Q: The target is a VOC domain-containing protein from Paenibacillus, or possibly one domain of it: MMNEKEATLIKPELGGYFLYVRDLKKAIQMYCSLFEFPVKEEEVLFGHLYFMPNGIIIDSNDMEGRPIPEWLPVSLKLSTTDINTAFNYVQELGFNIVYGIDRSPIVSWFLFKDPDGNTLMMCEDHK

The starting binder is a nanobody: DVQLQASGGGSVQAGGSLRLSCVASQNVDSFRVMGWYRQVPGSQRERVALILRYGTQYAGSVEGRFTISRDNAKNSIYLQMNNLKPEDSAVYYCRAFRKTAYWGQGTQVTVSS

Here is the predicted structure of the unmutated complex.
């Protein structure tokens, strides 16, 4: 095995994504349901952190009492193989639609938000 | 074509218990979400309990008192309602979701003081 050059100081990969929420228990339930992961409440760290298997880190630290913003930019892009079912599914779970399905030959997408005002994009690529 | 038949409603004194049943015409674990909703006249239907692939969710007002469960052999979900209060009185509806939602007929629950 050839020893390459020195490893990069900063790994060129995401270490995780912090998703800030006010009600940790509710958010864990909503996002684990969204991604269809089992909820493991015993795995909450320090009373405010929950690490999901997909690299999302749900965190309630310093969020108590902060007002919910009226608008936030899209913070995450998610993928689905069925945009129509996903559109209905996020609403079943208590997310709100921000912008309805926009359809094109290449991609369909919509925007939705959680109770904390985090805005997410759901995408279906049509390749 | 999905049909849902809810039953088990009735009258009970406060502090009592009831068990609602919802029988589906298809395998109940084929739905991503099933659950119970309730409605009093003049109000919107409100979520009471959901059962998903990997967990359950409850309205805050019923958490600790109500339990949703699934029995695949009987193609049914249940709502065990303990320590009932007058404010739990409503028509209870079963709902199932796969790509779209399906509703059952309501079953009346009446809790008297």
């Amino acid at each position: 095995m050839m020893n390459e050059k020195e490893a990069t100081l900063i790994k060129p990969e995401l270490g995780g994504y912090f998703l800030y929420v006010r009600d940790l228990k509710k958010a864990i339930q909503m996002y684990c349901s969204l991604f269809e992961f089992p909820v493991k409440e015993e795995e909450v760290l320090f009373g405010h952190l929950y690490f999901m298997p997909n690299g999302i880190i749900i965190d309630s630290n310093d969020m108590e009492g902060r007002p919910i913003p009226e608008w936030l930019p899209v913070s995450l892009k998610l993928s689905t193989t069925d945009i129509n079912t996903a559109f209905n599914y996020v609403q079943e779970l208590g997310f709100n639609i921000v912008y309805g399905i926009d359809r094109s030959p290449i991609v369909s997408w919509f925007l939705f938000k959680d109770p904390d005002g985090n805005t997410l994009m759901m995408c279906e690529d049509h390749k | 074509d999905v049909q849902l038949q809810a039953s088990g409603g009735g009258s009970v004194q406060a502090g009592g218990s009831l068990r609602l049943s919802c029988v589906a015409s298809q395998n109940v674990d084929s739905f991503r979400v099933m659950g119970w909703y309730r409605q009093v006249p003049g109000s919107q239907r409100e979520r009471v309990a959901l059962i998903l692939r990997y967990g359950t969710q409850y309205a805050g007002s019923v958490e600790g008192r109500f339990t949703i469960s699934r029995d695949n052999a009987k193609n049914s979900i249940y709502l065990q309602m303990n320590n009932l209060k007058p404010e739990d009185s409503a028509v209870y509806y079963c709902r199932a979701f796969r790509k779209t939602a399906y509703w059952g007929q309501g079953t009346q629950v009446t809790v008297s003081s």

How does it sit on the target?

A: The structures and binding outcomes here are computed predictions, not measurements. Residues are numbered sequentially along each chain, not by an antibody scheme.

In the binder's CDR3, F97 rests against T85, N88, Y89 and E92 on a target helix, while R95 and K99 form salt bridges with target E92 and D82. Binder R32 and V33 in CDR1 touch target Y89, and framework R47 hydrogen-bonds to the backbone of target E92. At a target loop, E36 pairs with binder R32 and R53, and Y54 of CDR2 lies alongside.

Q: The first trial is K99H. What does replacing that lysine do?

A: Besides pairing with target D82, K99 touches T85 and makes a backbone hydrogen bond to N88. The predicted effect is neutral. Histidine keeps the backbone bond and trades the salt bridge for a hydrogen bond to target T85, suggesting that the charge pair is replaceable. The starting sequence remains the working design.

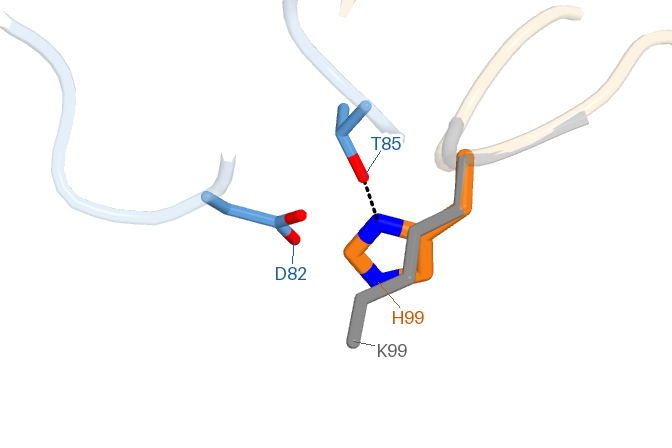
K99H beside target D82 and T85, with the old side chain gray, the new one orange and target residues blue. Dashes in these pictures mark polar contacts in a single prediction; some don't hold up in repeat predictions, and the text doesn't count them.

Q: What about F97W with T100S?

A: F97 lies on the target helix, while T100 has no steady contact. The pair is predicted to bind worse and is dropped. Tryptophan touches target N88, Y89 and E92, serine stays uninvolved, and binder K99 loses its backbone bond. The larger ring may displace CDR3.

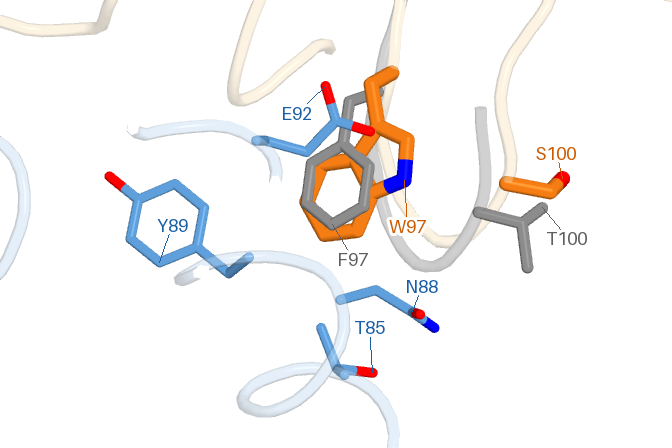
F97W and T100S, with target T85, N88, Y89 and E92.

Q: And Q57L with F97R?

A: Q57, in CDR2, only grazes target Q29, M30 and S33, whereas F97 spans its helix patch. These changes are predicted to impair binding, so neither stays. Leucine reaches target L93, and arginine forms a salt bridge with E92 but leaves the rest of the patch. Binder K99 again loses its backbone bond. An extra charge pair may be a poor substitute for broad packing.

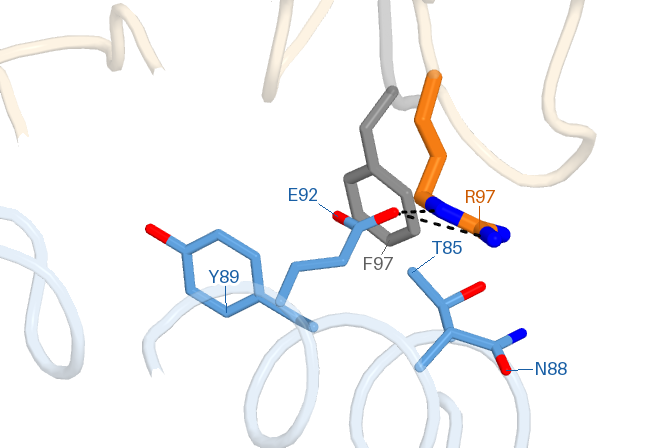
F97R beside target T85, N88, Y89 and E92.

Q: How do Y54L and G55N fare in CDR2?

A: Y54 lies against target E36, F37 and P38, and G55 has no lasting partner. This variant is predicted to bind more tightly and becomes the working design. Leucine still touches target F37 and P38. Asparagine hydrogen-bonds to the backbone of target F37 and V39 and nestles against P38 and V39, while binder Q57 gains a bond to the backbone of target Q29. An amide suits exposed loop backbone, which plausibly explains the gain, though the two changes are not separated.

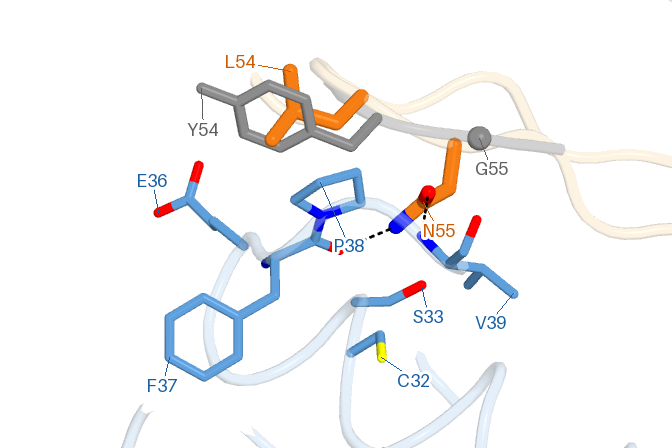
Y54L and G55N, with target C32, S33 and E36 through V39.

Q: What happens with L50N and F97T?

A: L50, in CDR2, brushes target E92, part of the patch under binder F97. The predicted effect is strongly negative, and both are discarded. Each new residue hydrogen-bonds to target E92, but position 97 loses its packing and binder Q57 its hydrogen bonds. Threonine is probably too small and polar to cover the helix.

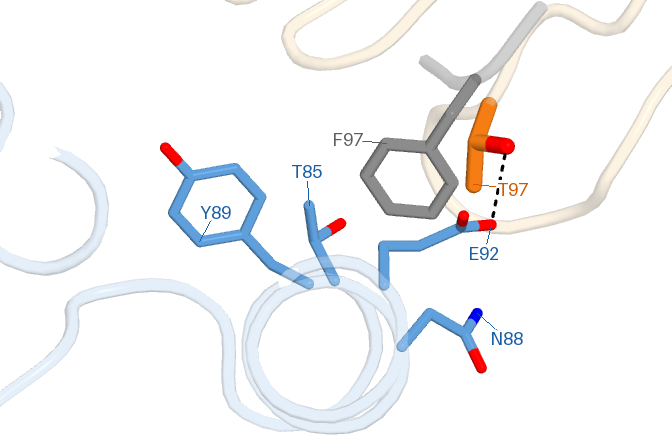
F97T beside target T85, N88, Y89 and E92.

Q: And N55G together with Q57M?

A: N55 bonds to the target loop's backbone, and Q57 to target S33 and the backbone of Q29. The variant is predicted to bind more weakly, so the working design stands. Glycine makes no steady contact, and methionine only skims target Q29, M30, S33 and L93. Losing either set of hydrogen bonds could be responsible.

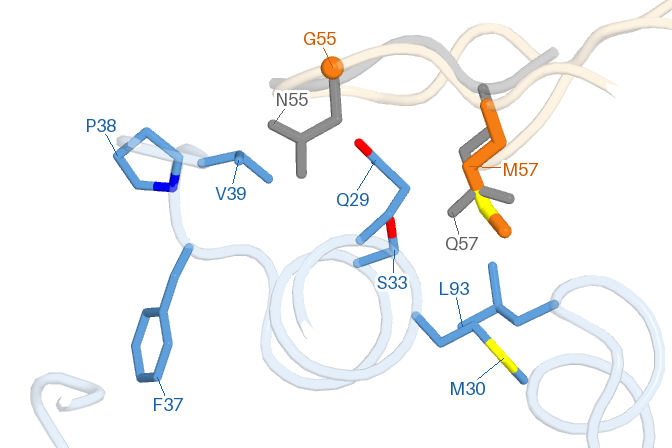
N55G and Q57M, with target Q29, M30, S33, F37 through V39, and L93.

Q: What does F97W do alone?

A: F97 contacts target T85, N88, Y89 and E92. The change is predicted to impair binding and is not kept. Tryptophan reaches the same residues, but binder K99 loses its backbone bond to target N88, despite regaining the D82 salt bridge. This supports the idea that extra bulk shifts CDR3.

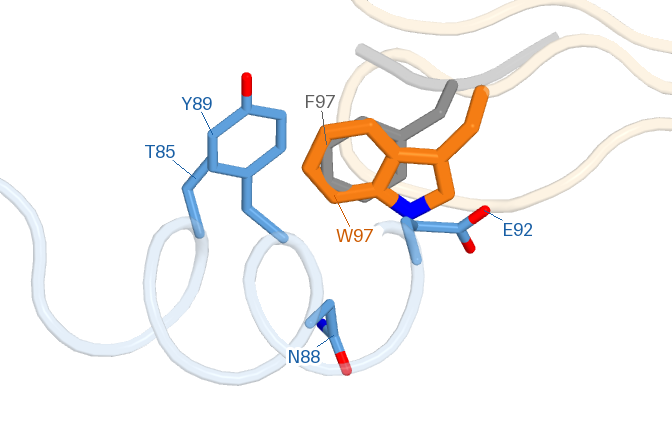
F97W beside target T85, N88, Y89 and E92.

Q: How about R32I with N55L?

A: R32 pairs with target E36 and leans on Y89, while N55 holds the target loop. The variant is predicted to bind far worse and is set aside. It has no reliable placement on the target, so new contacts cannot be read. Removing two polar anchors at once is a plausible cause.

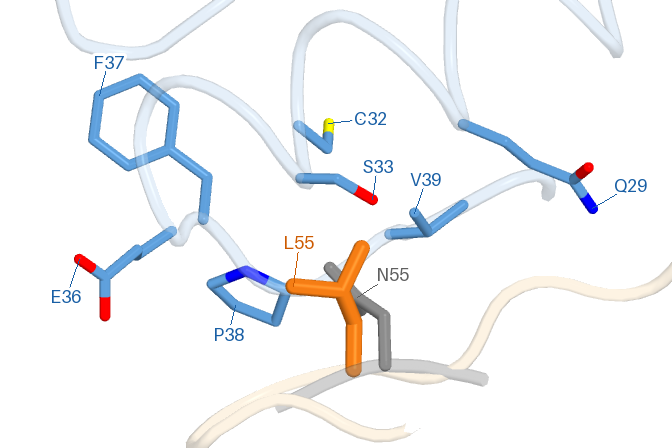
N55L with target Q29, C32, S33 and E36 through V39.

Q: What about F97Y?

A: It adds a hydroxyl to the ring lying on the target helix. The predicted effect is strongly negative, so phenylalanine stays. The binder's position becomes uncertain, leaving no contacts to explain the result. Perhaps the hydroxyl lacks room or a partner.

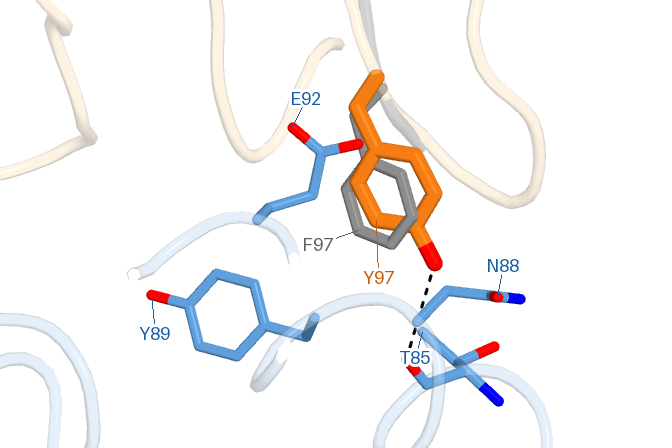
F97Y with target T85, N88, Y89 and E92.

Q: And V33N with F97L?

A: Both original residues press against target Y89. The pair is predicted to bind much more weakly and is dropped. No dependable arrangement emerges, but a polar amide and a shorter, branched side chain may give that tyrosine poorer nonpolar cover.

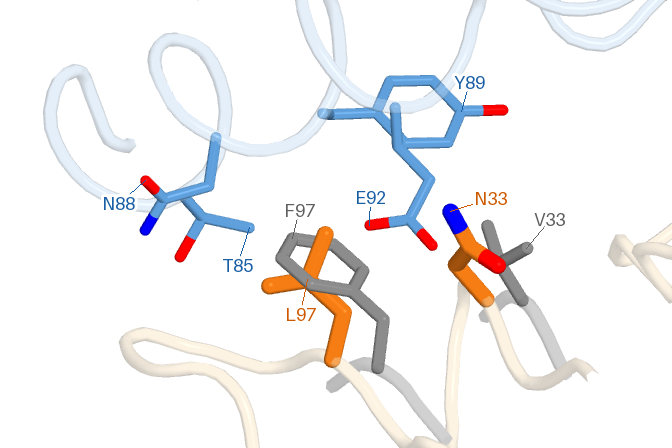
V33N and F97L, with target T85, N88, Y89 and E92.

Q: What comes of L54R with Q57L?

A: L54 touches target F37 and P38, and Q57 bonds to target Q29 and S33. This variant is predicted to bind worse, leaving the working design unchanged. Arginine adds contact with target E36 but no salt bridge, and leucine touches Q29 without hydrogen bonds. The contacts do not reveal which change is costly.

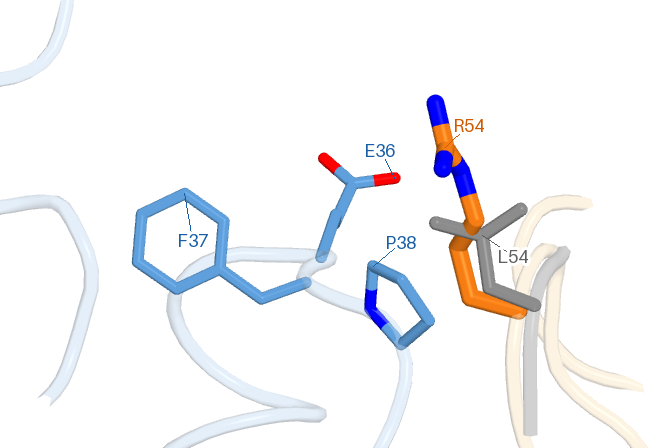
L54R beside target E36, F37 and P38.

Q: And L50V with N55S?

A: L50 is in slight contact with target E92, and N55 bonds to the backbone of target F37 and V39. The predicted effect is negative, and neither is kept. Valine has no steady contact, and serine merely grazes target S33 and V39. It seems too short to bridge the loop as asparagine does.

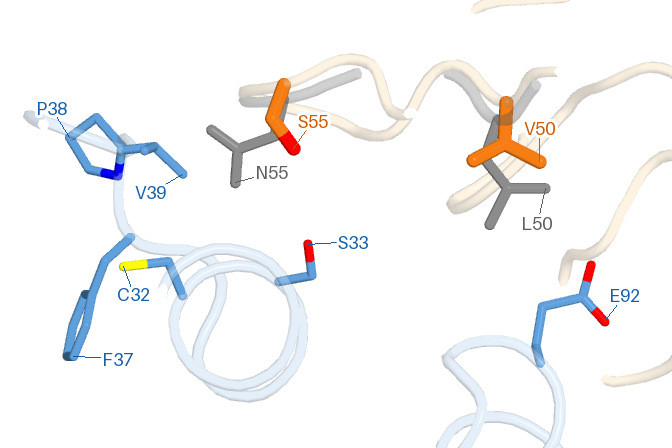
L50V and N55S, with target C32, S33, F37 through V39, and E92.

Q: How do F97M and A101P fare in CDR3?

A: F97 covers the helix patch, while A101 just brushes target E92. Together they are predicted to improve binding, and both join the working design. Methionine lies against target N88, Y89 and E92, proline lightly touches N88 and E92, and binder L52 gains contact with target Y89. Flexible methionine may mould to the helix while proline stiffens CDR3, but neither can be credited alone.

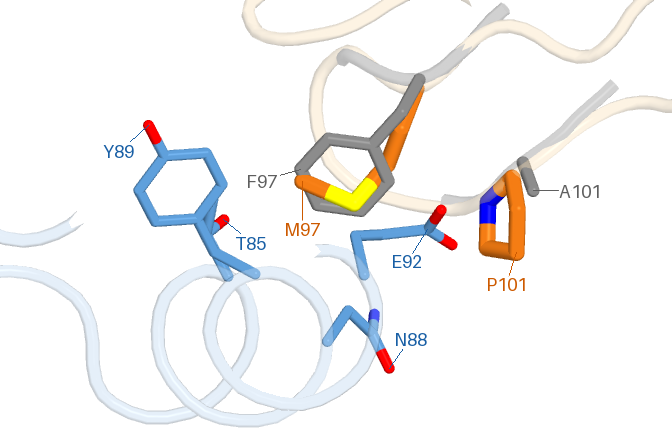
F97M and A101P, with target T85, N88, Y89 and E92.

Q: What about N55M with T100Y?

A: N55 holds the target loop's backbone, and T100 now skims target N88. The variant is predicted to bind far worse and is discarded. Methionine touches target C32, S33 and V39 but cannot make the amide's hydrogen bonds, and tyrosine remains peripheral. Binder L52 also loses target S33. The missing backbone bonds are the likeliest cause.

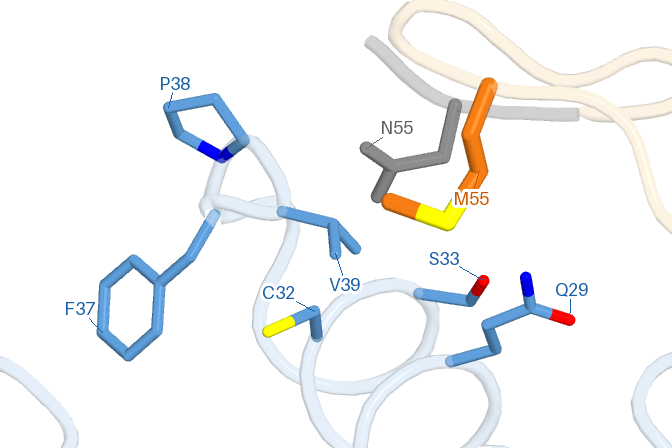
N55M with target Q29, C32, S33 and F37 through V39.

Q: And L52P with R95Y?

A: L52, in CDR2, rests on target S33 and Y89, and R95 pairs with target E92. The changes are predicted to impair binding severely and are not kept. No trustworthy placement results. Proline may distort CDR2, and tyrosine cannot replace the positive charge.

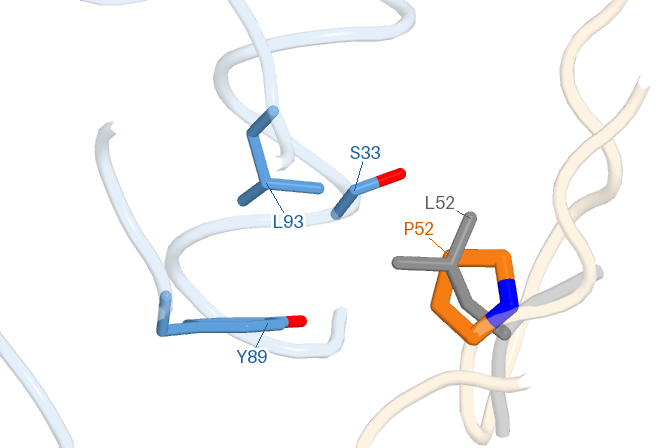
L52P with target S33, Y89 and L93.

Q: What does Q57M do alone?

A: Q57 touches target Q29 and hydrogen-bonds to its backbone and to S33. The variant is predicted to bind better and becomes the working design. Methionine settles against target Q29 and M30, while binder N55 gains a bond to target S33 and binder R47 one to the backbone of target Q91. Nonpolar packing apparently suits this helix, which suggests that N55G drives the loss when the two are paired, although the surrounding sequence differs.

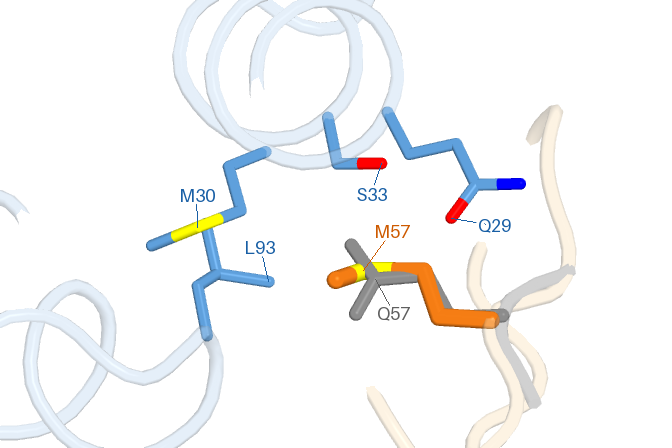
Q57M with target Q29, M30, S33 and L93.

Q: Which design is best overall?

A: The one carrying Y54L, G55N, Q57M, F97M and A101P, which is predicted to bind far more tightly than the start, with a confidently modelled interface: DVQLQASGGGSVQAGGSLRLSCVASQNVDSFRVMGWYRQVPGSQRERVALILRLNTMYAGSVEGRFTISRDNAKNSIYLQMNNLKPEDSAVYYCRAMRKTPYWGQGTQVTVSS

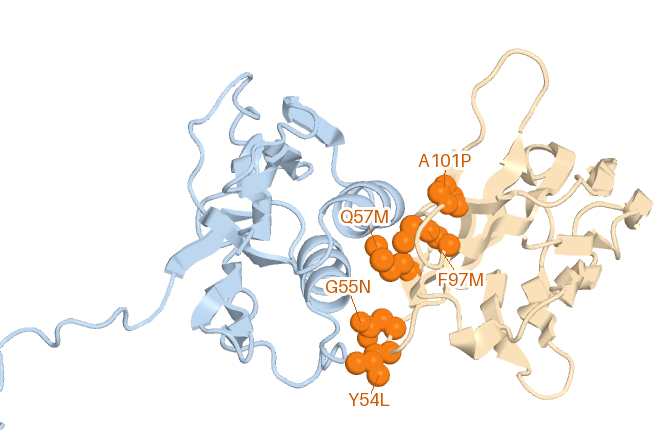
The final complex, with the target pale blue, the binder pale orange and side chains that differ from the start as orange spheres.

Q: What does this target want from a binder?

A: At the target's E36 to V39 loop, the predictions favor asparagine at binder position 55 to bond with the backbone, leucine at 54 beside it, and arginines at 32 and 53 to meet the negative charge.

On the helix bearing target N88, Y89 and E92, they favor nonpolar cover from binder V33, L52 and position 97, where methionine, accompanied by P101, fares best, followed by phenylalanine. Binder R95, R47 and the K99 backbone supply the surrounding polar links. Against target Q29 and M30, they favor methionine at binder 57.

They disfavor tryptophan or tyrosine at binder 97. Variants with arginine, threonine or leucine there, or that replace N55, R32 or R95, are also predicted to bind worse, though that evidence comes from paired changes.